A helical protein that offers a long, largely apolar face poses a problem of fit. A binder has to cover its aromatic and aliphatic side chains without crowding them or leaving gaps, and any polar group buried along the way needs a partner to replace the water it loses. The target here was a WXG100-family protein from Ruminococcus, and the starting design was a helical minibinder of 94 residues.

Target sequence: MDCMIKNAEVKDAANNIKTTVKDEFLTAGTTFVNSFNAAIADMKGEAKDALEEFFNNNIRDLVSSEESGIPAMVTGFGDLIETNRSQFASVDHSIAESIKGGSQ

Starting design: STISEKIAEASDEALEDFLERFEEAGGDESEAKQAAKDLVESLLEIIAEGLKEVLENRNGPAFSPEEAEALAESFKEMLKESPPVQSFLRRVSS

Predicted complex (target, then binder):
Amino acid sequence: MDCMIKNAEVKDAANNIKTTVKDEFLTAGTTFVNSFNAAIADMKGEAKDALEEFFNNNIRDLVSSEESGIPAMVTGFGDLIETNRSQFASVDHSIAESIKGGSQ
Amino acid sequence: STISEKIAEASDEALEDFLERFEEAGGDESEAKQAAKDLVESLLEIIAEGLKEVLENRNGPAFSPEEAEALAESFKEMLKESPPVQSFLRRVSS
Repeated sequence: MDCMIKNAEVKDAANNIKTTVKDEFLTAGTTFVNSFNAAIADMKGEAKDALEEFFNNNIRDLVSSEESGIPAMVTGFGDLIETNRSQFASVDHSIAESIKGGSQ
Repeated sequence: STISEKIAEASDEALEDFLERFEEAGGDESEAKQAAKDLVESLLEIIAEGLKEVLENRNGPAFSPEEAEALAESFKEMLKESPPVQSFLRRVSS
């Protein structure tokens, strides 16, 4: 019975991670990009151009892309929790021990 | 919510450190790449800690503190092994 109650609570948590939490991480990523732009706003010349190119090519999408960045990974993690939720509900301690530490 | 603000505040500190190190590198590509690598690693830590706080505080009794810690560590490992992060690490390594 505790497994069925925890299963429902984990399902609700996974749904929250894929929706509300994902949007909060997206907001944080967008804020980070805005902070970068603000921090370099009064820079000029080749140094600014090089830094913008580097940031846009290497960091911007990682932190702010819903399709391929950290927000997408938050959604993917919620999916992993959802998938493993039913596995924990239908299998017990022996599989959990195998996954967590290989103590067997 | 407060989790996006906490992540943003910690990330601003990491960004300030990165910009200082980028300026100090003075065009040295190896030093600039190391600064960028350190920035991304810091962001992954900040993001994993943010997820841990969500799991502990925002999802009711679904996860014990121990489970939240283990899940946050699993998430950080997932981020590190993800294609975008691995591609980034490849670009900043010689």

All structures and outcomes below were computed, and none rests on a measured affinity. Each step made one or more swaps in the reference, meaning the best design up to that point, and was compared with it. Swaps always refer to binder residues.

## Step 1: R58E, A62L and M78V

Together, R58E, A62L and M78V made predicted binding much weaker. In the second helix, position 58 gave up its salt bridge to target E24, and L62 kept the alanine's contact with target E9 but lost V10 and a backbone hydrogen bond to K6. In the third helix, V78 no longer reached target M73 and F77. Binder N59 also lost its hydrogen bond to target N16. The cost could not be assigned to any one swap, and the starting design remained the reference.

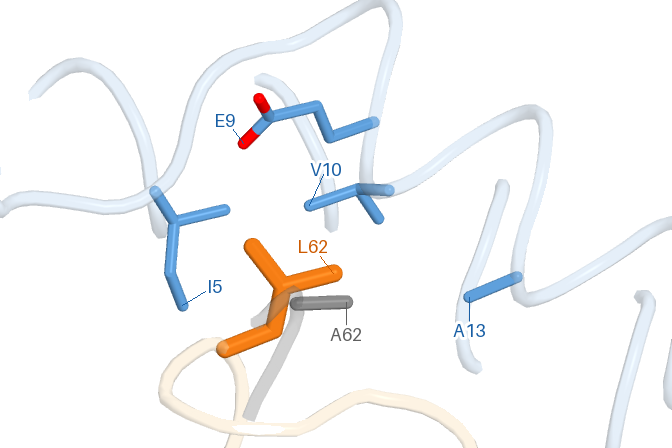
A62L is shown near target E9, V10 and A13, with the old side chain in gray, the new one in orange and target residues in blue. The close-ups each come from a single predicted structure, whose polar contacts are dashed; some don't hold up in repeat predictions, and the text doesn't count them.

## Step 2: D12S

D12S left predicted binding about the same. The aspartate, in the first helix, had formed a hydrogen bond with target S35, whereas the shorter serine made no lasting contact. The bond seemed to be worth little, perhaps because water could replace it. D12 was retained.

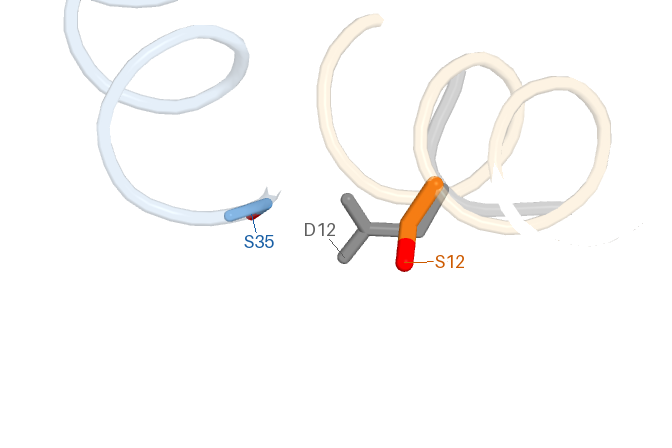
D12S is shown beside target S35.

## Step 3: F75M

The predicted effect of F75M was negative. From the third helix, the phenylalanine had rested on target M73, V74 and F77. Methionine kept V74 and F77, while binder M78 shifted from target M73 to L80. A flexible chain probably filled this apolar patch less well than a flat, rigid ring, and the swap was dropped.

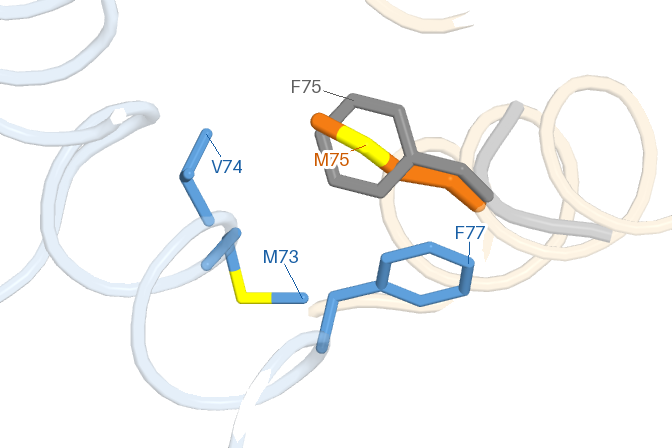
F75M is shown with target M73, V74 and F77.

## Step 4: L39V

With L39V, predicted binding was weaker. The leucine, in the second helix, had lain against target F32, but the shorter valine only grazed target I59. New contacts elsewhere, including binder L19 with target F36, did not compensate. Position 39 appeared to need enough length to reach the target's aromatic surface, so leucine stayed.

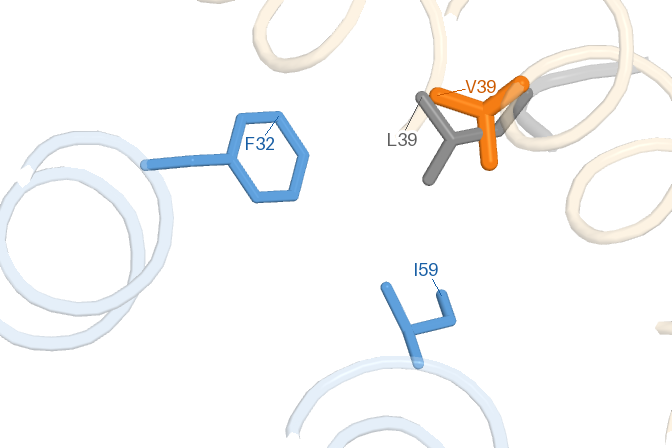
L39V is shown near target F32 and I59.

## Step 5: F75Y

F75Y had a large negative predicted effect. Tyrosine still touched target M73 and F77 and added a hydrogen bond to the M73 backbone, but it lost V74, and binder M78 again parted from target M73. The new bond may not have repaid the cost of fitting and desolvating a hydroxyl in an apolar site. The reference kept F75.

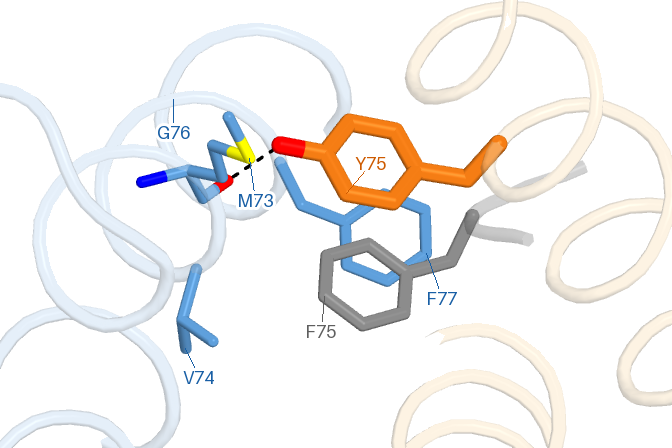
F75Y is shown among target M73, V74, G76 and F77.

## Step 6: A36I, R58E and R91N

The combination of A36I, R58E and R91N made no appreciable difference to predicted binding. In the second helix, I36 added target L51 to the alanine's contact with F54, while E58 lost the salt bridge to target E24. In the fourth helix, N91 preserved the hydrogen bond to target N58. Gains and losses may have cancelled, or each may have been small. None of the swaps was kept.

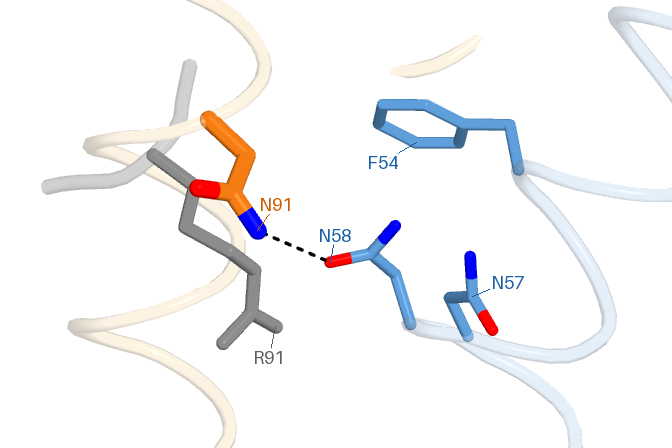
R91N is shown near target F54, N57 and N58.

## Step 7: R58D

On its own, R58D was neutral for predicted binding. The salt bridge to target E24 disappeared and the aspartate only brushed target N16, although binder S4 gained a backbone hydrogen bond to E24. Exposed ion pairs often contribute little because both charges are already well hydrated. R58 stayed, but the result suggested that A62L or M78V had mattered more in step 1.

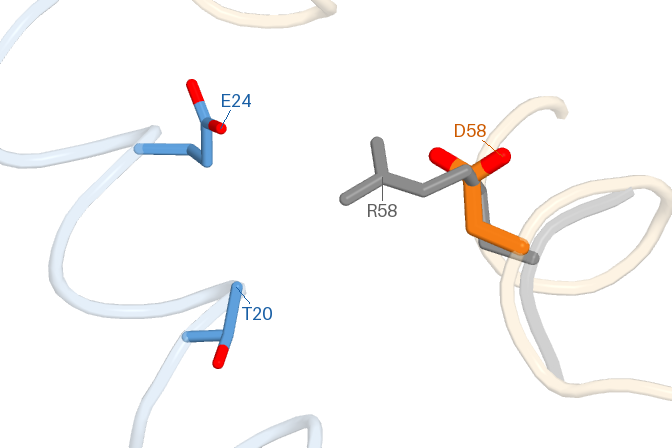
R58D is shown with target T20 and E24.

## Step 8: F18H

Predicted binding became much weaker with F18H. The phenylalanine, in the first helix, had leaned on target L51, whereas histidine found no stable contact. A smaller, more polar ring is a poor partner for leucine, which probably explained some of the loss, though this contact alone hardly accounted for its size. The swap was discarded.

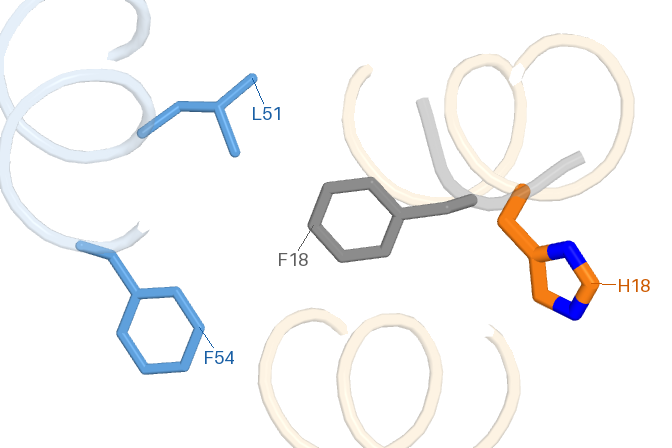
F18H is shown beside target L51 and F54.

## Step 9: S11E, L71I and F88Y

Swapping in S11E, L71I and F88Y gave a strongly negative predicted effect. E11, in the first helix, still met target F32, and I71, in the third, still met target F77. In the fourth helix, Y88 drew away from target N58, and binder M78 also lost target M73. A carboxylate against an aromatic face was a plausible liability, but the swaps were not tested separately. The reference was unchanged.

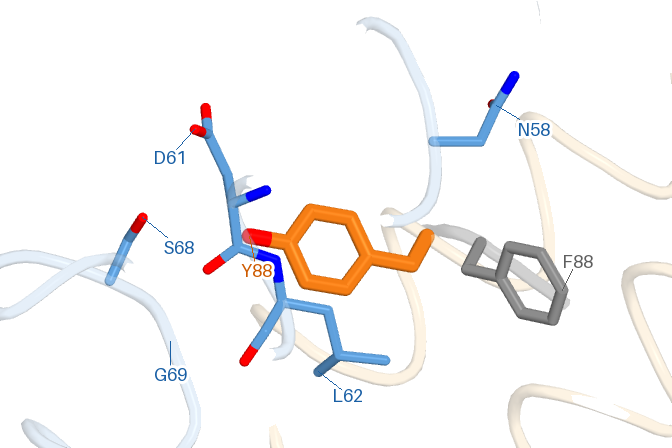
F88Y is shown near target N58, D61, L62 and S68.

## Step 10: I3Y, I47M and F75R

I3Y, I47M and F75R together led to far weaker predicted binding. Y3 remained against target E24, and M47 against target F25 and I70. R75 touched target M73 and F77 but not V74, while binder F63, M78 and P84 lost target V10, F77 and M73, respectively. Given steps 3 and 5, a charge in place of F75 was the likeliest cause, though it was not isolated. The set was dropped.

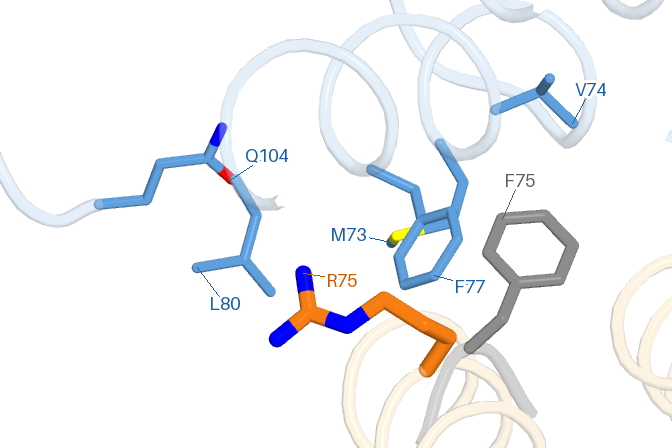
F75R is shown with target M73, V74, F77 and L80.

## Step 11: F88L

F88L produced essentially no change in predicted binding. Leucine maintained the contact with target N58 and also reached target F54. An aliphatic side chain apparently served as well as a ring at this point in the fourth helix. With no advantage to the swap, F88 remained.

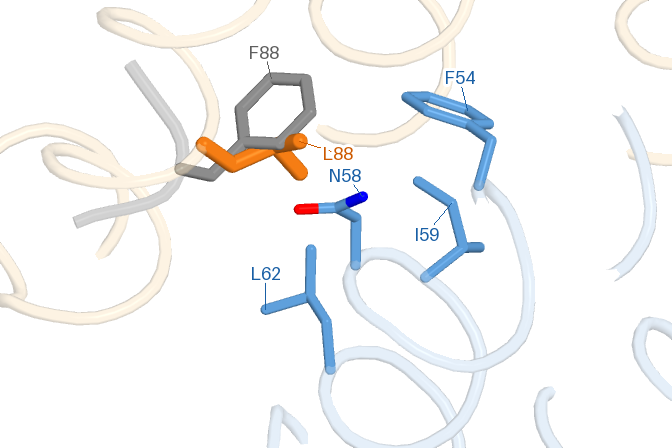
F88L is shown with target F54, N58, I59 and L62.

## Step 12: L51M

The predicted effect of L51M was positive. In the binder's second helix, the leucine had touched target F77, and methionine extended this to F25 and V74. Its longer, unbranched chain probably reached farther between the target's helices, and its polarizable sulfur suits aromatic neighbors. This design became the reference.

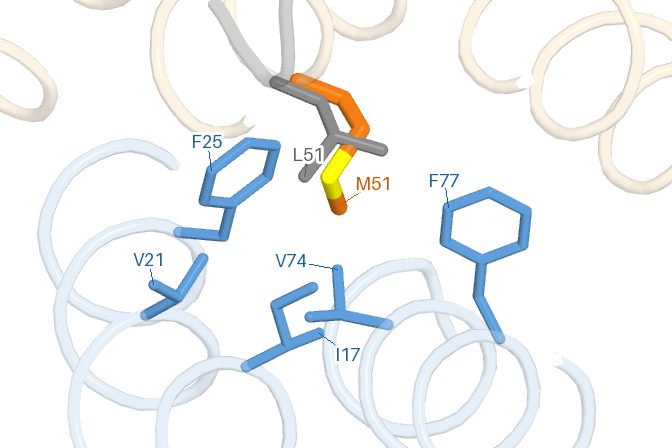
L51M is shown among target V21, F25, V74 and F77.

## Step 13: R91K

R91K left predicted binding level with the new reference. There, the arginine formed hydrogen bonds with target N58 and the backbone of N57. Lysine kept the charge and the bond to N58, suggesting that the backbone bond was dispensable. The swap was not adopted.

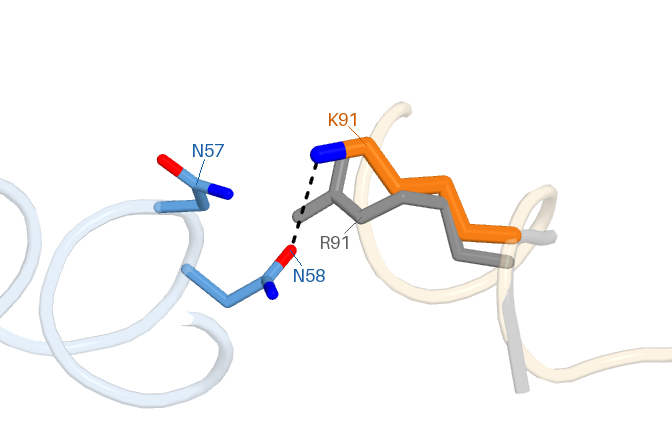
R91K is shown beside target N57 and N58.

## Step 14: R91Y

With R91Y, the predicted effect was negligible. Tyrosine gave up the hydrogen bonds to target N57 and N58 and only skimmed F54 and N58. Neither charge nor hydrogen bonding seemed necessary at position 91, and arginine stayed.

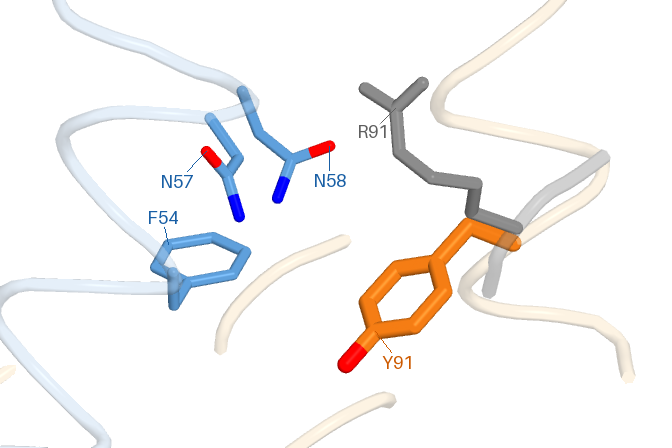
R91Y is shown near target F54, N57 and N58.

## Step 15: A62I

Predicted binding held steady with A62I. Unlike the leucine in step 1, isoleucine preserved the backbone hydrogen bond to target K6 and the contacts with E9 and V10. Nearby, however, binder N59 lost its bond to target N16, and binder F63 lost target A13 and I81. The added bulk seemed to fit at some expense to its neighbors, and A62 was retained.

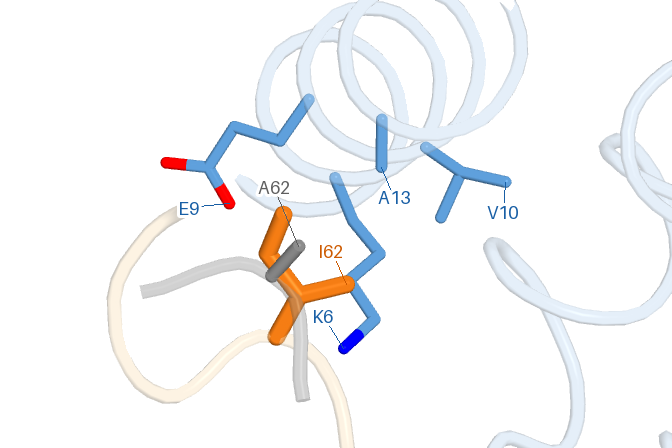
A62I is shown with target K6, E9, V10 and A13.

## Step 16: S1T, L15F and S82Q

The set of S1T, L15F and S82Q weakened predicted binding. T1 lost a marginal contact with target E24, and Q82, in a loop, stayed on target M73. In the first helix, F15 kept target F32 and F36 but lost S35. Farther away, binder F75 and V85 separated from target M73 and L62. The larger side chains may have shifted the fit, but the contacts did not single one out. The swaps were not kept.

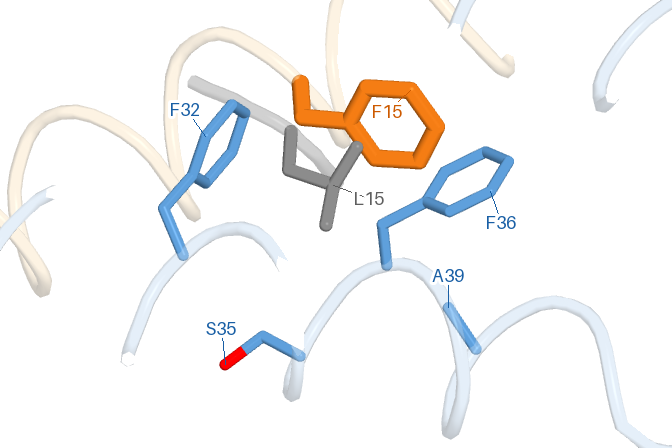
L15F is shown near target F32, S35, F36 and A39.

## Step 17: I47V

I47V had no clear effect on predicted binding. Valine, in the second helix, still reached target F25 and I70. Binder V40 and L55 picked up target L62 and F77, while binder F75 lost target M73. The site appeared to tolerate a slightly smaller branched side chain, and I47 remained.

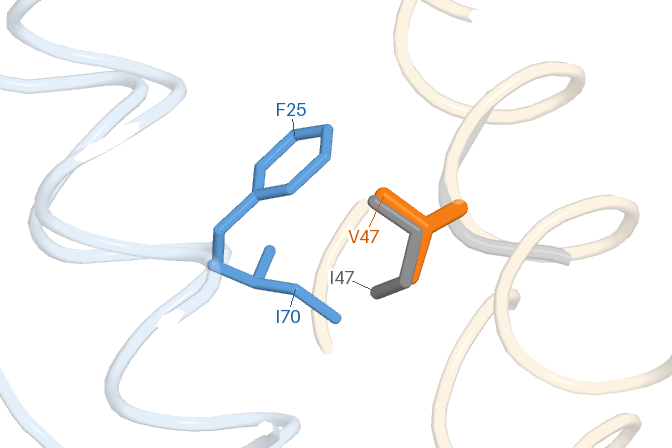
I47V is shown with target F25 and I70.

## Step 18: S11M, L39F and N59F

Predicted binding was stronger with S11M, L39F and N59F. M11 added target V63 to the serine's contact with F32. Binder L39 had only grazed target F32 and F54 in the reference, whereas F39 sat against both and against target I59. Binder F59 traded the hydrogen bond to target N16 for packing across A13, N16, I17 and V21.

Some contacts were lost, including binder L43 with target F32 and the backbone bond from binder A62 to target K6. Broader apolar coverage probably outweighed them, although no swap could be credited alone. All three were carried forward.

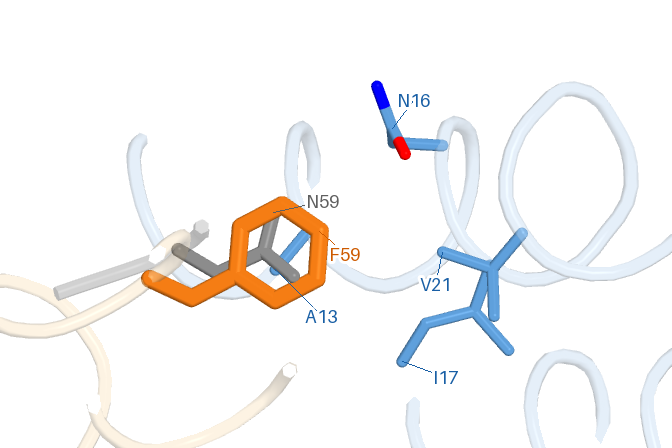
N59F is shown with target A13, N16, I17 and V21.

## The resulting design

The best design overall carried S11M, L39F, L51M and N59F. Its predicted binding was much stronger than that of the starting design, and its interface was modelled with confidence.

Final design: STISEKIAEAMDEALEDFLERFEEAGGDESEAKQAAKDFVESLLEIIAEGMKEVLENRFGPAFSPEEAEALAESFKEMLKESPPVQSFLRRVSS

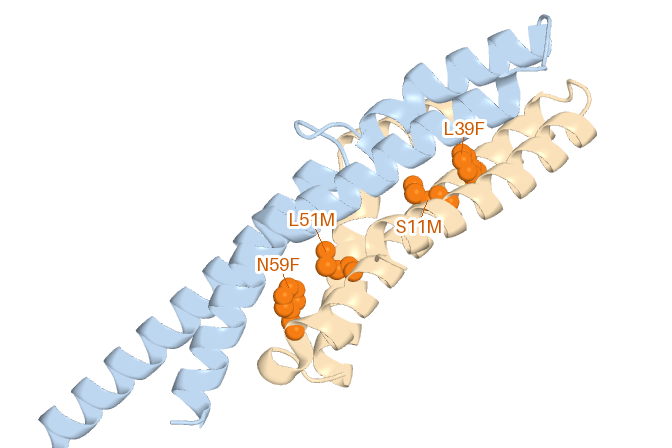
The final complex is shown with the target in pale blue, the binder in pale orange and the side chains that differ from the start as orange spheres.

## What the predictions favored

The predictions favored well-fitted apolar side chains along the target's helices. Around target F25, V74 and F77, they preferred methionine at binder position 51 and phenylalanine at 75, with either isoleucine or valine at 47. Against target L51 they preferred phenylalanine at binder position 18. Binder position 39 appeared to need at least the reach of leucine toward target F32. Phenylalanine there was favored as part of a set with methionine at 11 and phenylalanine at 59, the latter covering the target from A13 to V21.

The polar contacts of binder D12, R58 and R91 could each be removed at little predicted cost, and positions 62 and 88 accepted isoleucine and leucine, respectively. The changes to avoid were shortening position 39, replacing the ring at 75 with a flexible chain, and putting polar groups at 18 or 75, even when a new hydrogen bond came with the swap.